# Variants of a minibinder against ribosome-binding factor A

The target was bacterial ribosome-binding factor A.

Target sequence: METTRQNKISRLLQKELSEIFLLQTKAMPGILISVSAVRISPDMSIARVYLSVFPSEKAEEMVKNINENMKSIRFELGTRVRHQLRIIPELKFFVDDSLDYIEKIDSLLK

Starting binder sequence: HSEREMYARARKALRTVLAELEEFPDSAMGLELTKEMAREFIADPESASIETLKEFIKFALRVIRIVRENQ

Predicted starting complex, target first:
Amino acid sequence: METTRQNKISRLLQKELSEIFLLQTKAMPGILISVSAVRISPDMSIARVYLSVFPSEKAEEMVKNINENMKSIRFELGTRVRHQLRIIPELKFFVDDSLDYIEKIDSLLK
Amino acid sequence: HSEREMYARARKALRTVLAELEEFPDSAMGLELTKEMAREFIADPESASIETLKEFIKFALRVIRIVRENQ
């Protein structure tokens, strides 16, 4: 169950991680990463971060590499939010493979 | 349907998606590169397959939802 504080922290992490990944993908022509959601545990020990990747064929490789570099990403996150959070959670990254927008895509292409 | 017609429909969808993205500043949730890619596909949609364009539109719709949810 997410509290108001958990929601505020999740949105902060989503915003700051989005900026971190934007900087990283500027060096990777043709690849985009979006932070679809951040779900933080009640005790703040872990944040599950769901990533959308374009093109989708690159998603699993990119998320695997991002997880292998979690500590570097977490350090950068910590420098960005040090005045707002005393504890920076561990990060675990997942591919967002939801199918929510298939109908909208078909509608737009009609 | 013809390949030409499919690309025309894709360009129209991309313009719709870009118009929605343009409602927000480039700095919001890392939109800069997504907007750039939308503009590139609009300028030359045949640079990519129809499947690639569909995947980009799906990605961009997710980004639009995320940005709206964080206002």

All structures and binding outcomes described here were predicted by computation, and none was measured in an experiment.

## 1. E55->D

The first swap shortened E55, on the binder's third helix, which lay against the target's F54. Predicted affinity was higher than for the starting design, and this variant became the best design so far.

D55 kept the F54 contact and hydrogen-bonded to both the side chain and backbone of target S56, although binder R62 lost its bond to target S52. The shorter side chain probably held the carboxylate at a better distance from S56.

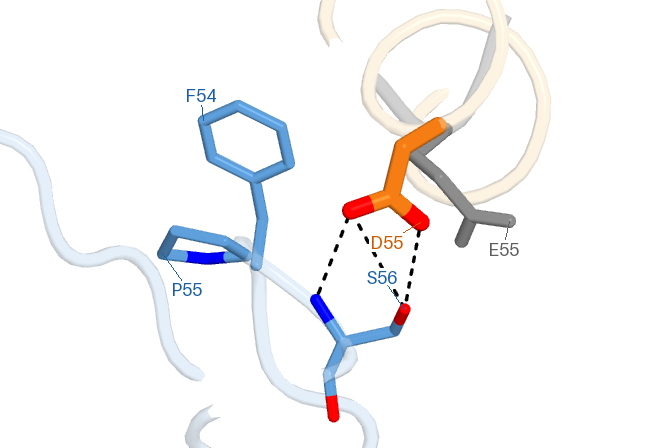
E55->D beside target F54, P55 and S56, with the old side chain in gray, the new one in orange and target residues in blue. Dashes in these pictures mark polar contacts in a single prediction; some don't hold up in repeat predictions, and the text doesn't count them.

## 2. F59->W

Binder F59, also on helix 3, rested across the target's strands at L32, S34, S52, V53 and F54. Enlarging it to tryptophan lowered predicted affinity, so phenylalanine stayed.

W59 touched the same residues as well as I33, so lost contacts did not explain the result. The larger indole may have fitted this surface less comfortably than a single ring.

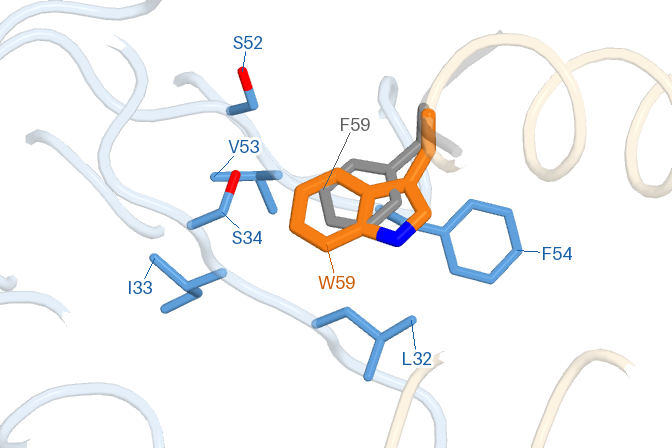
F59->W with target L32, I33, S34, S52, V53 and F54.

## 3. V63->A

On helix 3, binder V63 only grazed target S34, and this swap trimmed it to alanine. The variant had higher predicted affinity, and A63 was carried forward with D55.

Alanine made equally little contact with S34, but the neighboring binder R62 regained its hydrogen bond to target S52. Removing a branched side chain may have let the helix settle against the strands, and alanine is also a better helix former than valine.

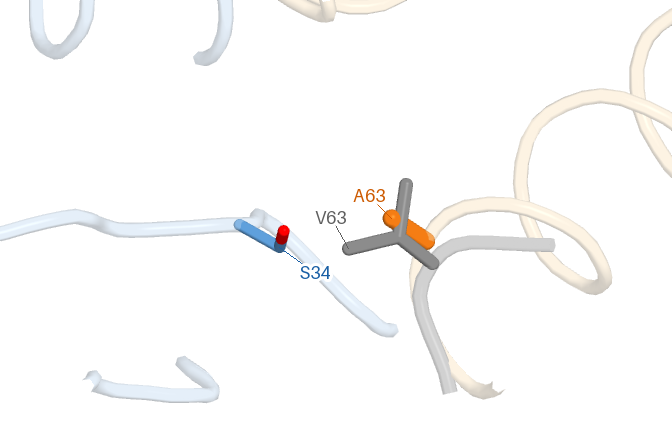
V63->A near target S34.

## 4. K54->L

Leucine replaced the binder's K54, a helix 3 residue that leaned on I105 and L109 in the target's last helix. Predicted affinity was essentially unchanged, and the swap was not kept.

L54 touched L109 but no longer I105, and binder R68 came near the like-charged target K104. The aliphatic part of lysine apparently served this hydrophobic patch about as well as leucine.

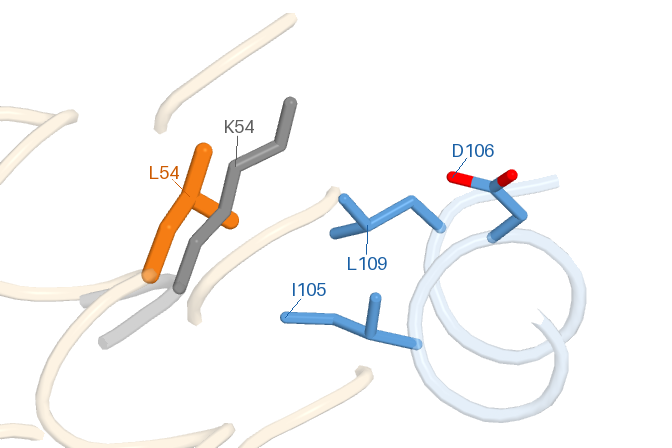
K54->L alongside target I105, D106 and L109.

## 5. T34->F

T34, on the binder's second helix, made only glancing contact with target L32. With phenylalanine there, predicted affinity was lower than for the best design so far, and threonine was retained.

The ring reached target L32, I33 and S34, while binder L33 gained contact with target L32 and binder N70 bonded to target Q14. These additions did not account for the decline, though the extra bulk may have crowded the edge of the sheet.

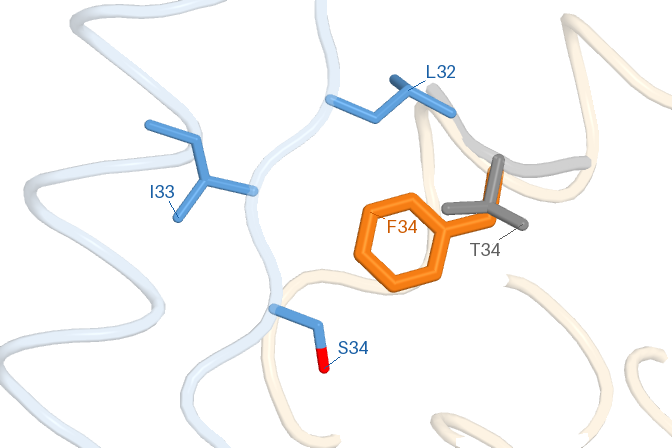
T34->F with target L32, I33 and S34.

## 6. T52->V

Binder T52, early in helix 3, sat against target F54 and was exchanged for the similarly shaped valine. Predicted affinity held about level, so T52 remained.

V52 met the same ring. Since a methyl could stand in for the hydroxyl, that hydroxyl probably contributed little.

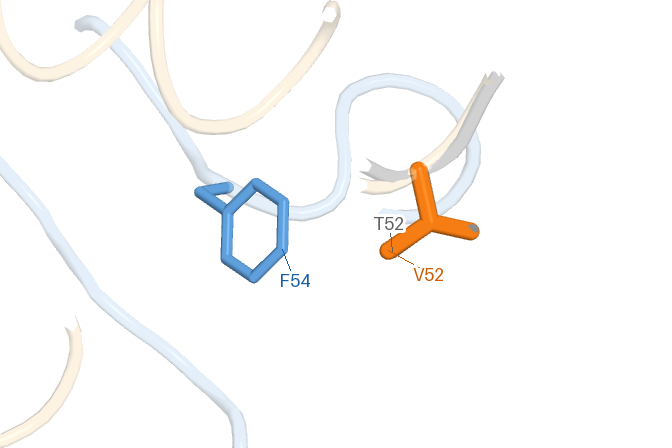
T52->V next to target F54.

## 7. N70->R

At the far end of helix 3, binder N70 hydrogen-bonded to target R11. Substituting arginine made no appreciable difference to predicted affinity, and the variant was set aside.

R70 lay along target R11 and Q14 and hydrogen-bonded to Q14. It also brought its positive charge close to that of R11, which may have cancelled any gain.

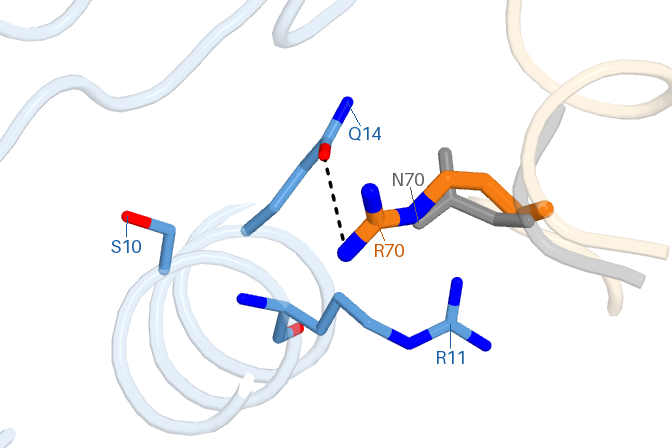
N70->R near target S10, R11 and Q14.

## 8. T52->I

This variant put isoleucine in place of binder T52, the threonine touching target F54. The result was about the same predicted affinity, and the best design so far stood.

I52 contacted F54 and found no new partner. Taken with valine, this suggested that any of these branched side chains sufficed and that added hydrophobicity bought little.

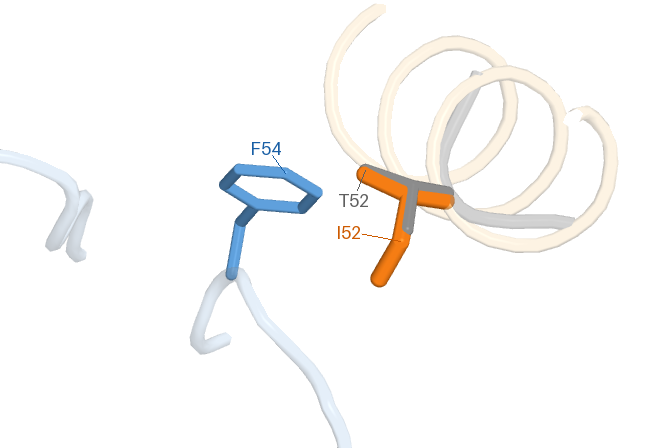
T52->I beside target F54.

## 9. R9->M

R9, on the binder's first helix, rested against target L109 and was changed to methionine. Predicted affinity hardly moved, and arginine stayed.

M9 touched both L109 and K110 of the target. A flexible, unbranched side chain seemed able to fill this role without a charge.

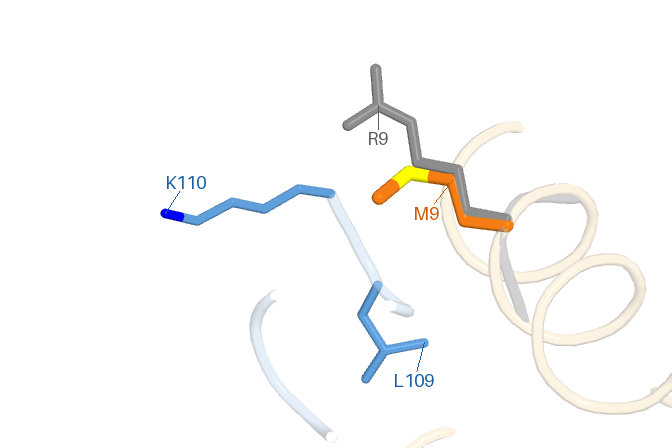
R9->M with target L109 and K110.

## 10. F59->Y

This swap added a hydroxyl to binder F59, whose ring covered target L32 to S34 and S52 to F54. The variant roughly matched the best design so far in predicted affinity and was not adopted.

Y59 preserved those contacts and hydrogen-bonded to the target backbone at I33 and S34, and to the S34 side chain. Those bonds may only have repaid the cost of stripping water from the hydroxyl. Unlike tryptophan, tyrosine kept the ring shape that seemed to suit the site.

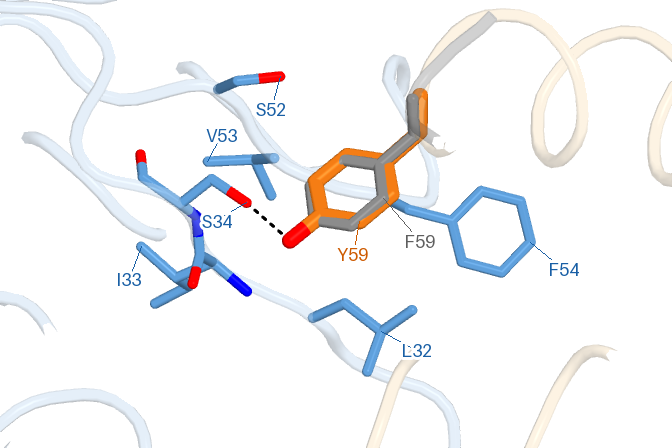
F59->Y against target L32, I33, S34, S52, V53 and F54.

## 11. R65->H

Histidine took the place of binder R65, which in the best design so far only brushed target D96, D100 and Y101 from helix 3. There was no real change in predicted affinity, so R65 was kept.

H65 settled against target Y101, but this contact, probably a peripheral one, appeared to add little.

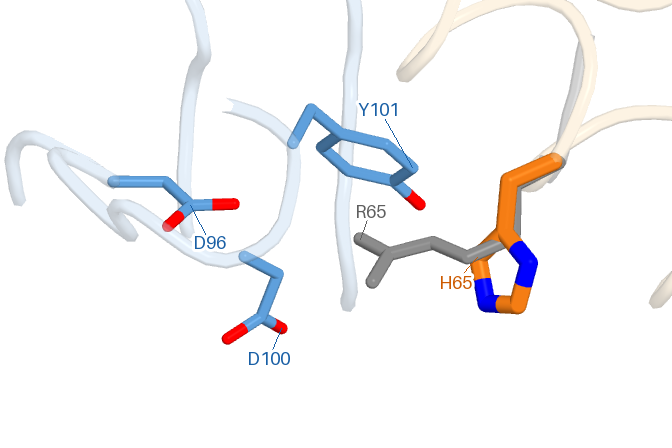
R65->H near target D96, D100 and Y101.

## 12. K12->R

Binder K12, on helix 1, had no lasting contact with the target and was swapped for arginine. Predicted affinity came out higher, and R12 joined D55 and A63 in the best design so far.

R12 hydrogen-bonded to the backbone of K110, the last residue of the target sequence. Meanwhile binder K58 shifted from target I105 to D100. With the charge unchanged, the likely advantage was arginine's longer reach and its broad hydrogen-bonding guanidinium group.

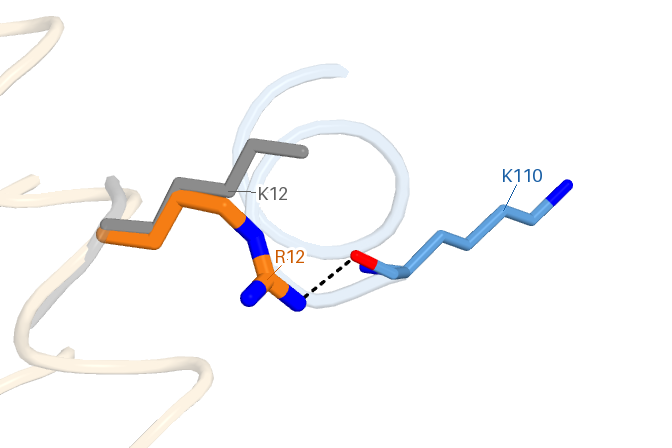
K12->R beside target K110.

## 13. R65->E

Binder R65, which now lay against target L99, had its charge reversed by a swap to glutamate. This left predicted affinity about where it was, and the swap was dropped.

E65 hydrogen-bonded to target Y101. Binder R62 gained a salt bridge with target D96 but lost its bonds to that residue's backbone and to target S52, and binder D55 sat less snugly against target S56. The changes plausibly balanced out, consistent with the tolerance seen for histidine.

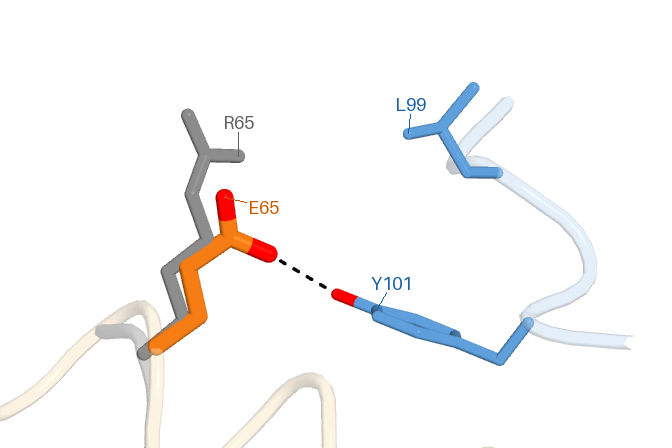
R65->E with target L99 and Y101.

## 14. T34->L

Leucine was placed at binder T34, the helix 2 position that just skimmed target L32. Predicted affinity was lower, and the design kept its threonine.

L34 made fuller contact with target L32, but binder R12 lost its bond to target K110 and binder E32 left target L22, while several helix 3 contacts rearranged. As with phenylalanine, a larger side chain here may have disturbed how the whole binder sat.

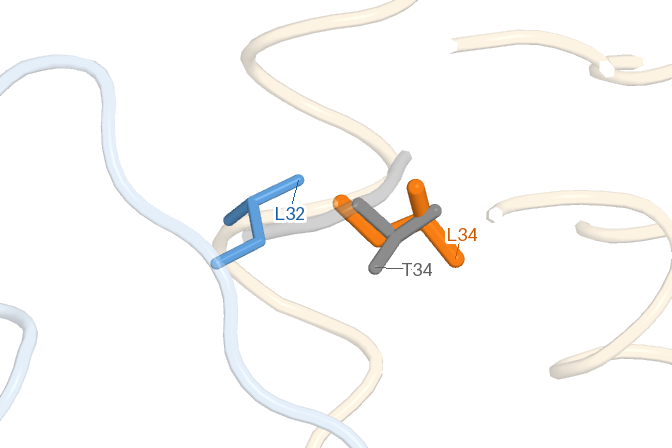
T34->L next to target L32.

## 15. R9->W

In the best design so far, binder R9 touched target L109 and K110 and hydrogen-bonded to the L109 backbone. Replacing it with tryptophan gave lower predicted affinity, so the swap was not carried forward.

W9 retained only nonpolar contact with L109, and nearby binder R12 lost its bond to target K110. New hydrogen bonds from binder R62 and R65 evidently did not compensate. Because methionine had been tolerated, albeit before R12 was present, the rigid bulk of the indole was a likelier cause than the lost charge.

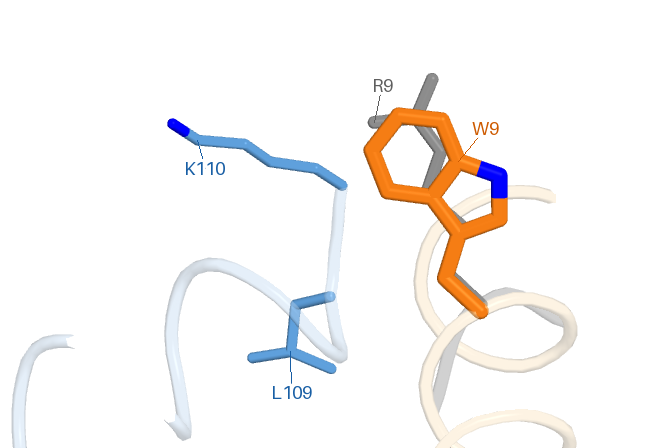
R9->W alongside target L109 and K110.

## 16. Q71->D

The binder's terminal residue, Q71, scarcely reached target R11 and was changed to aspartate. Predicted affinity stayed much the same, and glutamine was retained.

D71 formed no persistent contact, despite a charge complementary to R11, perhaps because the chain end was too mobile. The bond from binder R12 to target K110 was also absent without an evident penalty, a reason for caution in crediting that bond alone for the benefit of R12.

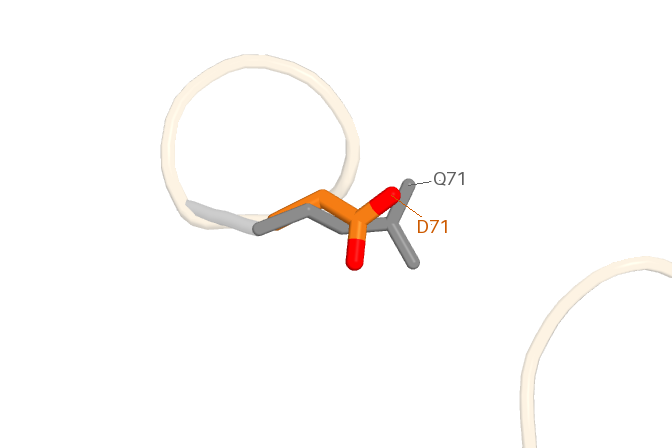
Q71->D, with no target residue near enough to be drawn.

## The best design and what the target favored

The best design overall combined E55->D, V63->A and K12->R. Its predicted affinity was far higher than that of the start, and its interface was modelled with confidence.

Final binder sequence: HSEREMYARARRALRTVLAELEEFPDSAMGLELTKEMAREFIADPESASIETLKDFIKFALRAIRIVRENQ

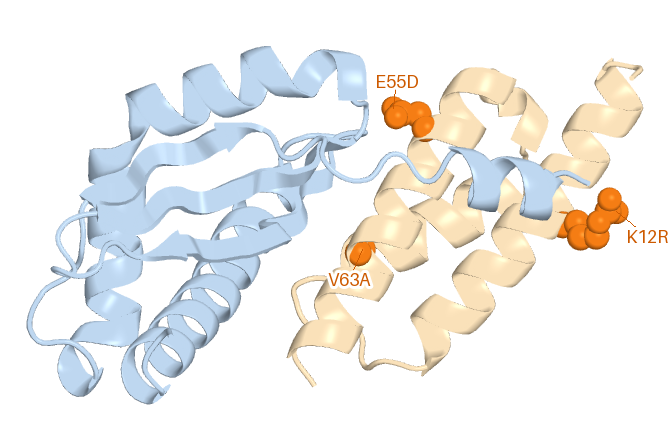
The final complex, with the target in pale blue, the binder in pale orange and the side chains that differ from the start as orange spheres.

The predictions favored a hydrophobic center over the target's strands, with binder M37, F41, T52, F56 and F59 gathered around target F54, and M37, F56 and F59 also covering target L32. Binder position 59 suited phenylalanine or tyrosine, while position 52 accepted threonine, valine or isoleucine. On the flanks, binder E32 and L33 met the target helix bearing L22 and K26, and binder A13 and T16 met target L108, though none of these was varied.

Around that center, the models preferred a short acid at binder position 55 to bond with target S56, a small residue at 63 beside the hydrogen-bonding R62, and arginine at 12 to reach the end of the target chain. A long, flexible side chain served at binder position 9, and the swaps tried at 54, 65, 70 and 71 made little difference. What the predictions disfavored was added bulk in particular places: tryptophan at 9 or 59, and phenylalanine or leucine at 34, even where the larger side chain touched more of the target.